User: A glutamate on one strand of my target, a ParE-like toxin from an Actinomycetes type II ParDE toxin-antitoxin system, lies beside a hydrophobic patch. I have a nanobody for this site.

Target: MTEWTWEYVPDAEQVVGNMAPEIKHDVERLAQGLADAAAVRHLGDAPVAESGVSRLFNHAEGRLILWYMEHRHLRLVFVVRVQYWPVTDEW

Nanobody: EVQLVESGGGLVQAGGSLRLSCAASGSDISRSWTGWYRQAPGKQRVVVASITRLGKLVYSNSVKGRFTISRDNAKNTVYLQMNSLKPEDTAVYYCWLKTVRFTEYWGQGTQVTVSS

Predicted structure:
């Protein structure tokens, strides 16, 4: 079992800096879940791929969409974009 | 214009130690993912050790406990301390850097040869 972690890319300010603390906490929980899932999928040492980075994925849960990539050689999930859809059905 | 220059390779007897250095220019290693890969003759290049931007250290199973990766941000240099060297560690070792724009850079490599 190999631990995976995650990082905002380029940094937290650019990815979630405008979000309320509660939303940031939800993003962190989801990001850790993505890292944990990647750890289960990617056991052992990886054969070398050119960059080691995956294509861009998304994970939608509730009113959040996390856009992320996986880098197997770093055992790392890159969270590169987060979208949040507030409940605004009134115009 | 990012350049990575490795040094410290050479010939060493099994059980010995070497320290590899990778001096970076044109990019700040403290804001990048960095690491070491190696390629033995006739084999694919494989990851040896890496450092994430936040300082997490990652090692391949074959070197864990024997190798230590580190960096000195003030010198913009990444190191690989290799102890308890074995003949199977014989390879060309490459320094690697990836920026937050996902551009990768490689050094020219330094030969490490471990004799029995």
């Amino acid at each position: 079992m190999t631990e995976w972690t995650w990082e905002y890319v380029p940094d937290a300010e650019q990815v979630v800096g405008n979000m309320a603390p509660e939303i940031k906490h939800d993003v962190e929980r989801l990001a850790q879940g993505l890292a944990d899932a990647a750890a289960v999928r990617h056991l052992g040492d990886a054969p070398v791929a050119e960059s080691g980075v995956s294509r861009l994925f998304n994970h939608a849960e509730g009113r959040l969409i996390l856009w992320y990539m996986e880098h197997r050689h770093l055992r790392l999930v890159f969270v590169v974009r987060v979208q949040y859809w507030p409940v605004t059905d009134e115009w | 214009e990012v350049q990575l220059v490795e040094s410290g390779g050479g010939l060493v007897q099994a059980g010995g130690s070497l320290r590899l250095s990778c001096a970076a220019s044109g990019s700040d290693i403290s804001r990048s993912w960095t690491g070491w890969y190696r390629q033995a003759p006739g084999k694919q290049r494989v990851v040896v050790a890496s450092i994430t931007r936040l300082g997490k250290l990652v090692y391949s199973n074959s070197v864990k406990g024997r190798f230590t990766i580190s960096r000195d941000n003030a010198k913009n240099t990444v190191y690989l301390q290799m102890n308890s060297l074995k003949p199977e560690d014989t390879a060309v070792y490459y320094c690697w850097l990836k920026t937050v724009r996902f551009t990768e850079y490689w050094g020219q490599g330094t030969q490490v040869t471990v004799s029995s």

Advisor: That is the target's Glu7, numbering each chain sequentially. All structures and outcomes here are computed, and none has been checked by experiment.

User: What happens with the nanobody's arginine 53 to tyrosine, in CDR2?

Advisor: Arg53 forms a salt bridge with target Glu7 and hydrogen-bonds to the backbone of Tyr8 and Pro10. The mutant underperforms badly in silico, and no reliable pose emerges. Tyrosine probably cannot replace that charged, multipoint anchor.

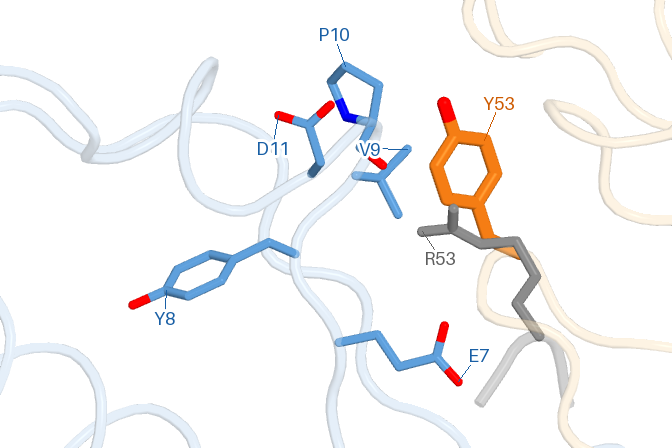
Arginine 53 to tyrosine near target Glu7, Tyr8 and Pro10, with the old side chain gray, the new orange and target residues blue. Here and below, any dashes link polar atoms that lie close in one sampled model; the text counts only contacts that most of the models share.

User: And leucine 54 to tyrosine?

Advisor: Leu54 rests against target Glu7. The mutant performs about level with the parent sequence, which stays. Tyrosine keeps that contact, its ring apparently adding little.

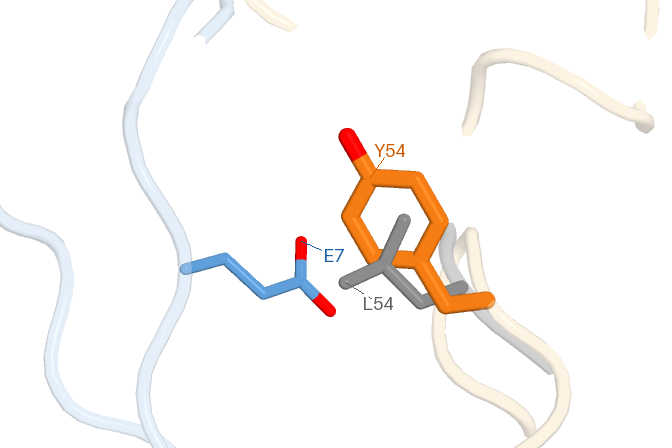
Leucine 54 to tyrosine beside target Glu7.

User: What about leucine 54 to lysine?

Advisor: This replaces the same Glu7 neighbor, and it outperforms in silico, becoming the parent sequence. Lysine still lies against Glu7 without a salt bridge. A strongly polar side chain may suit this acidic spot.

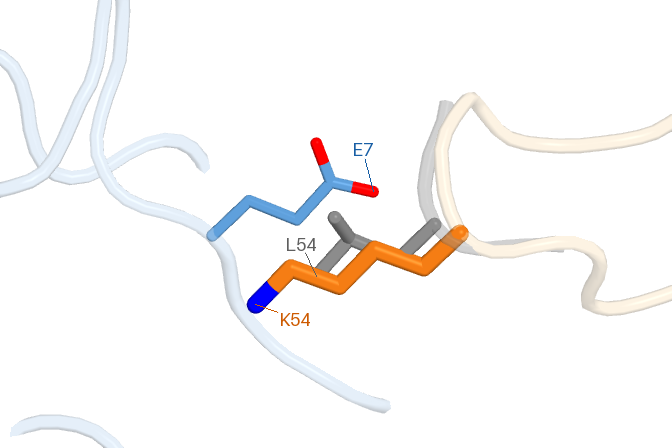
Leucine 54 to lysine beside target Glu7.

User: Tryptophan 96 to serine with lysine 98 to threonine, in CDR3?

Advisor: Both original residues touch target His71, and Trp96 also covers Leu74. The pair underperforms in silico. Thr98 hydrogen-bonds to His71, but Ser96 has no lasting contact and the pose shifts. Losing the large ring may be responsible, though the replacements are not separated.

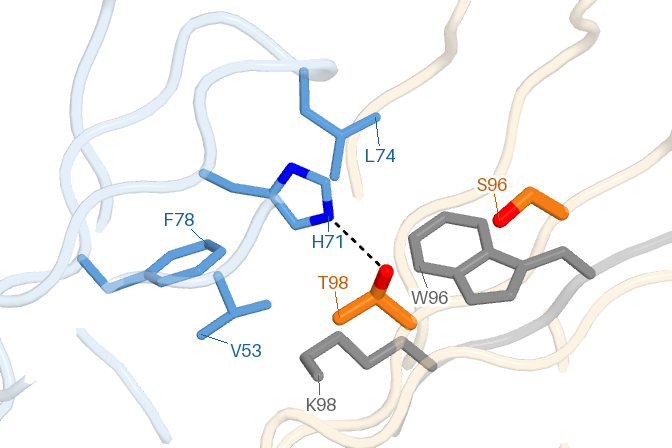
Tryptophan 96 to serine and lysine 98 to threonine near target His71 and Leu74.

User: How does phenylalanine 102 to isoleucine fare?

Advisor: Phe102, in CDR3, sits on the target's Val9, Met69, Phe78 and Val80. In silico, the mutant underperforms by a wide margin. Isoleucine reaches only Phe78, suggesting it is too small to span this hydrophobic patch.

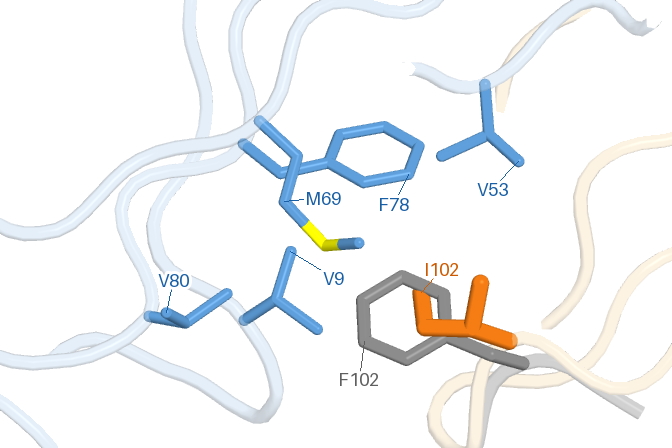
Phenylalanine 102 to isoleucine near target Val9, Met69, Phe78 and Val80.

User: And lysine 98 to phenylalanine?

Advisor: Lys98 leans on target His71. This mutant outperforms the parent sequence in silico and takes its place. The ring keeps His71 and adds target Phe78, probably extending the nonpolar interface.

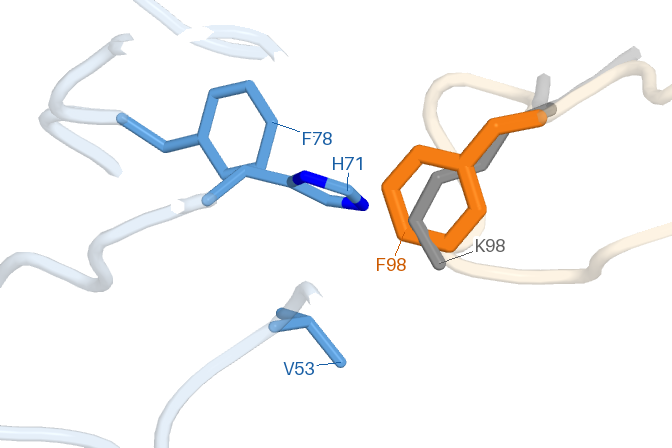
Lysine 98 to phenylalanine near target His71 and Phe78.

User: Arginine 53 to glycine with lysine 56 to glutamate?

Advisor: Arg53 holds target Glu7, while Lys56 hydrogen-bonds to target Thr5 and the backbone of Glu3, Leu74 and Arg75. The mutant underperforms severely in silico, with no dependable pose. Both side chains donate hydrogen bonds that their replacements cannot, so either loss could matter.

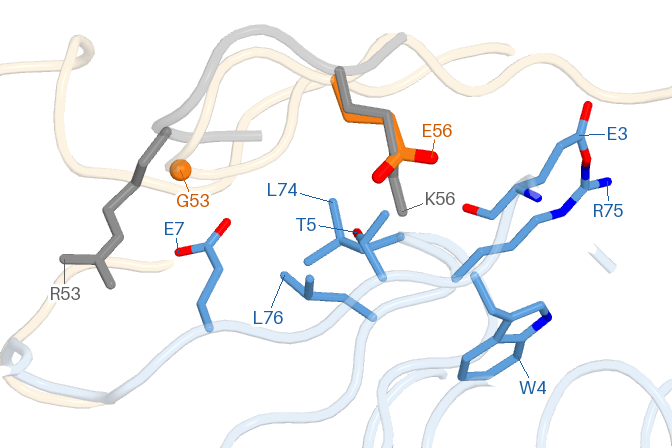
Arginine 53 to glycine and lysine 56 to glutamate, overlaid on the parent's pose near target Thr5, Glu7, Leu74 and Arg75.

User: Serine 50 to valine with leucine 57 to threonine, in CDR2?

Advisor: Ser50 hydrogen-bonds to the backbone of target His73, and Leu57 has no consistent contact. Together the replacements outperform in silico, so both enter the parent sequence. Val50 meets target Leu74, Thr57 grazes Thr2, and the nanobody's Val58 and Phe98 gain target Thr2 and Val53, respectively. Better nonpolar packing may explain it, but neither replacement can be credited alone.

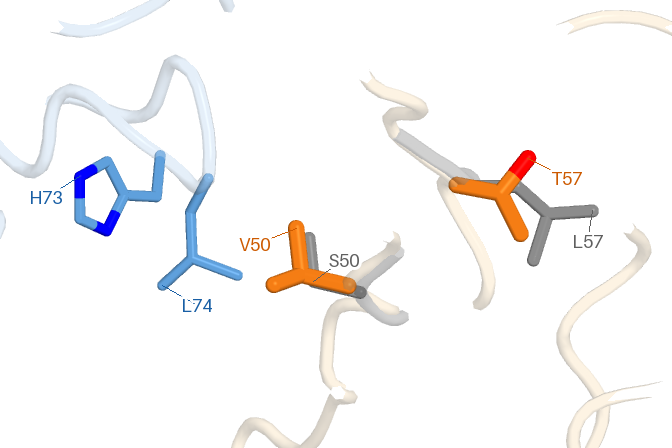
Serine 50 to valine and leucine 57 to threonine, with target His73 and Leu74.

User: What about phenylalanine 102 to leucine?

Advisor: Phe102 still spans the hydrophobic patch. Leucine underperforms in silico. It retains target Met69 and Phe78 but misses Val9 and Val80, so hydrophobicity alone seems insufficient.

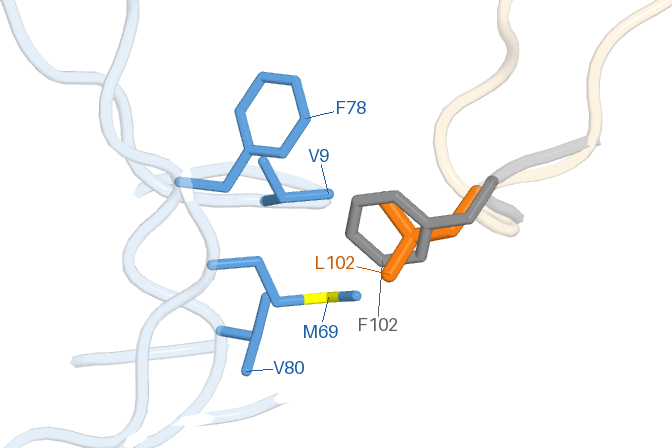
Phenylalanine 102 to leucine near target Val9, Met69, Phe78 and Val80.

User: Valine 50 to phenylalanine with phenylalanine 98 to tyrosine?

Advisor: Val50 touches target Leu74, and Phe98 touches target Val53, His71 and Phe78. The combination underperforms in silico. Phe50 adds target His73, but Tyr98 loses Val53, and the nanobody's Lys56 loses its bond to Leu74. Either enlargement might disturb the fit.

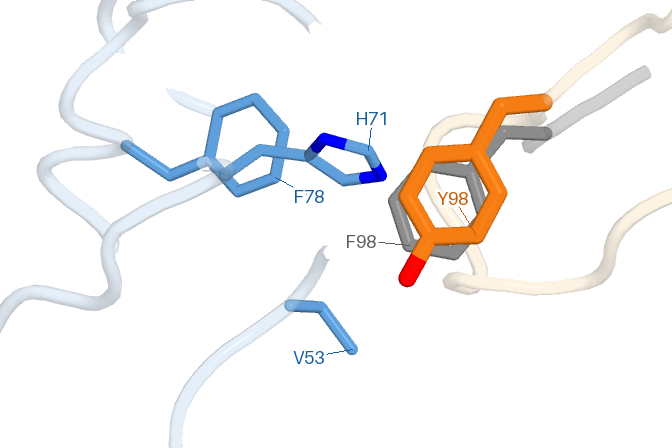
Phenylalanine 98 to tyrosine near target Val53, His71 and Phe78.

User: And lysine 56 to arginine?

Advisor: Lys56 bonds to target Thr5 and the backbone of Glu3, Leu74 and Arg75. The predicted result is essentially unchanged, and lysine stays. Arginine loses the Glu3 and Thr5 hydrogen bonds but keeps the others, which may suffice.

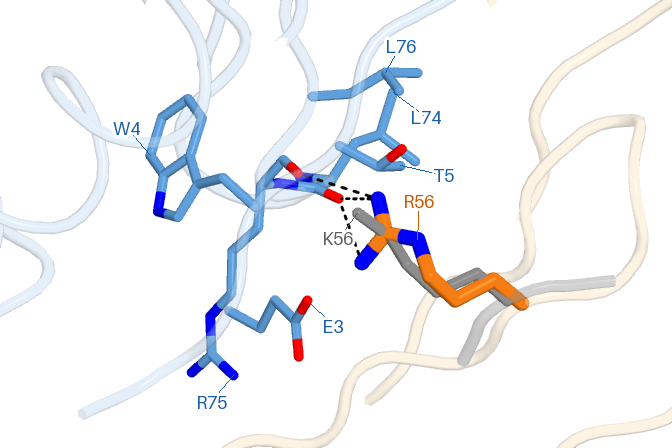
Lysine 56 to arginine near target Glu3, Thr5, Leu74 and Arg75.

User: Glutamate 104 to leucine, in CDR3?

Advisor: Glu104 has no persistent target contact in the parent sequence. The mutant underperforms heavily in silico. Leucine only brushes target Ser51, while the nanobody's Trp96 loses His71 and Val58 loses Thr2. These changes do not readily explain so large a drop.

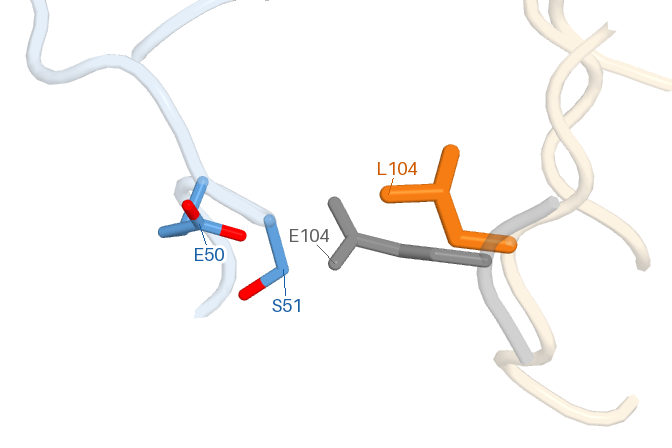
Glutamate 104 to leucine near target Glu50 and Ser51.

User: Isoleucine 51 to tryptophan with valine 100 to serine?

Advisor: Ile51 in CDR2 grazes target Leu74, while Val100 in CDR3 covers target Val9 and Pro10. In silico, this pair underperforms sharply. Trp51 gains nothing, and Ser100 only skims Val9. Lost nonpolar contact or tryptophan's bulk could be the cause.

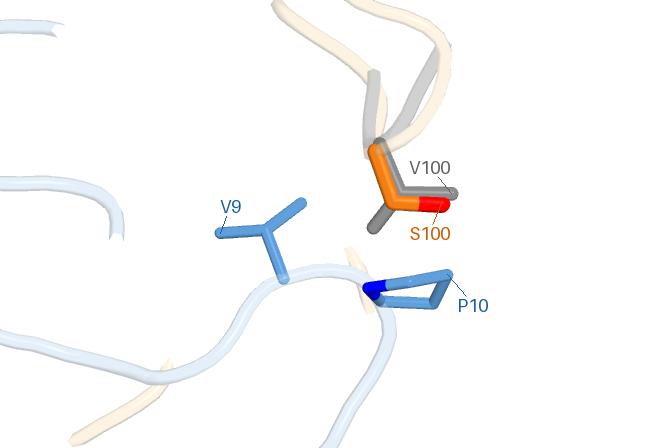
Valine 100 to serine near target Val9 and Pro10.

User: Phenylalanine 102 to lysine?

Advisor: The ring being replaced covers the target's hydrophobic patch. Lysine greatly underperforms in silico. It touches only target Val80, and its charge probably suits this surface poorly.

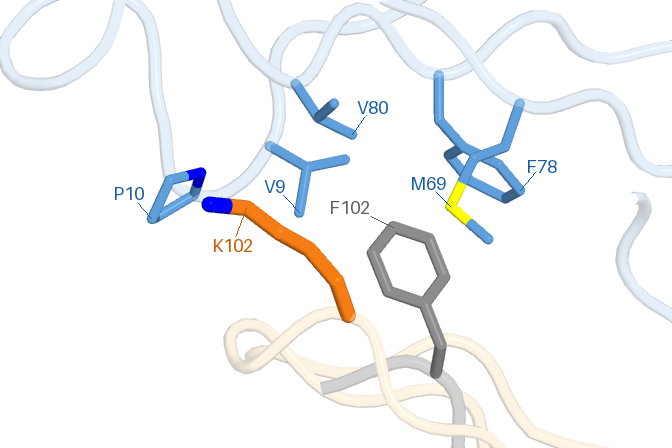
Phenylalanine 102 to lysine near target Val9, Met69, Phe78 and Val80.

User: And phenylalanine 102 to tyrosine?

Advisor: This adds a hydroxyl to the ring on that patch. The mutant falls far behind, underperforming in silico. Tyrosine keeps target Val9, Met69 and Phe78 but loses Val80, perhaps because the hydroxyl has neither room nor a polar partner.

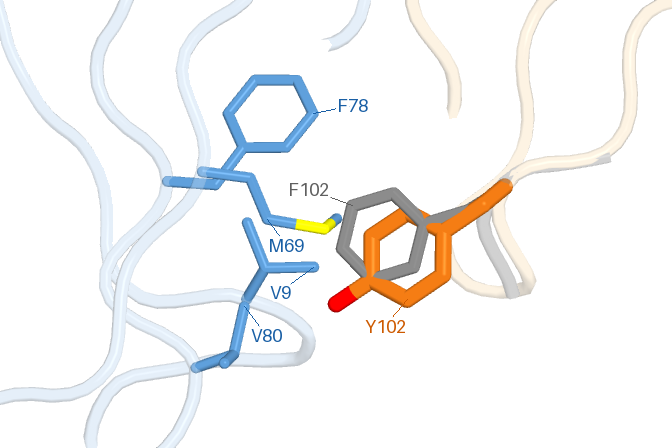
Phenylalanine 102 to tyrosine near target Val9, Met69, Phe78 and Val80.

User: What about lysine 54 to asparagine?

Advisor: Lys54 lies against target Glu7. The two versions come out about even in silico, so lysine remains. Asparagine scarcely reaches Glu7, suggesting that polarity matters more here than charge or close contact.

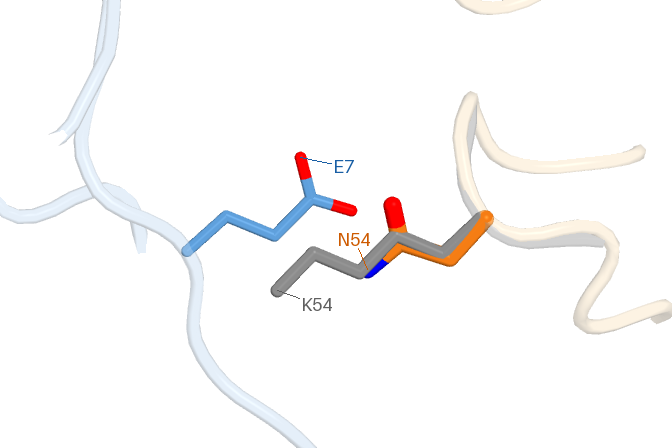
Lysine 54 to asparagine beside target Glu7.

User: Tryptophan 33 to asparagine with phenylalanine 102 to tyrosine?

Advisor: Trp33, in CDR1, contacts target Glu7, Val9, Leu74, Leu76 and Phe78, adjoining the patch under Phe102. The mutant underperforms drastically in silico. Asn33 keeps only Leu74, and Tyr102 again misses Val80. Since Tyr102 alone causes a large drop, the cost of losing Trp33 is uncertain.

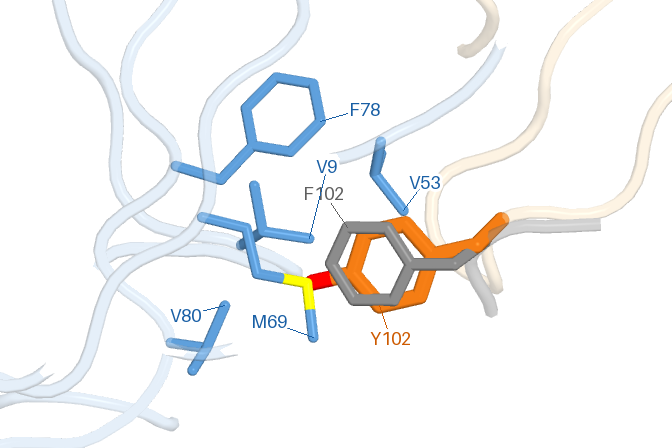
Phenylalanine 102 to tyrosine near target Val9, Met69, Phe78 and Val80.

User: Which design is best overall?

Advisor: It carries serine 50 to valine, leucine 54 to lysine, leucine 57 to threonine and lysine 98 to phenylalanine. It far outperforms the start in silico, with a confidently predicted interface.

Final nanobody: EVQLVESGGGLVQAGGSLRLSCAASGSDISRSWTGWYRQAPGKQRVVVAVITRKGKTVYSNSVKGRFTISRDNAKNTVYLQMNSLKPEDTAVYYCWLFTVRFTEYWGQGTQVTVSS

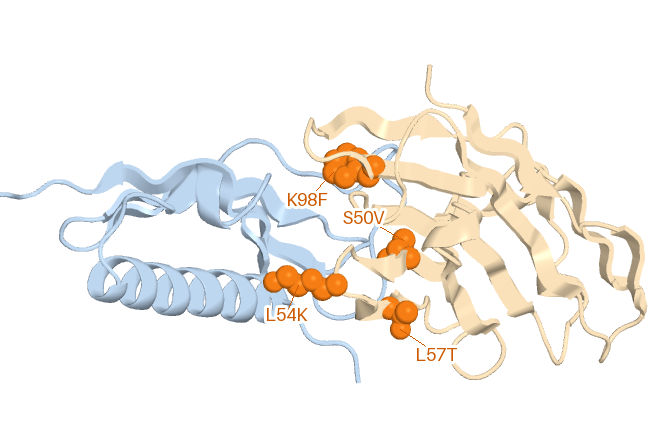
The final complex, with the target pale blue, the nanobody pale orange and changed side chains as orange spheres.

User: What does this target want from a binder?

Advisor: The predictions favor nonpolar packing edged by hydrogen-bond donors. On the nanobody, that means phenylalanine at 102 over target Val9, Met69, Phe78 and Val80, and another at 98 against His71 and Phe78. Arg53 anchors target Glu7, position 54 prefers lysine or asparagine, and 56 accepts lysine or arginine for bonding to the target backbone.

Trp33, Val50, Trp96 and Val100 complete the modelled packing, and Thr57 accompanies Val50, though their individual contributions are unresolved. The predictions disfavor replacing Arg53, putting aliphatic, charged or hydroxyl-bearing side chains at 102, and changing glutamate 104 to leucine, despite that position's lack of steady contact.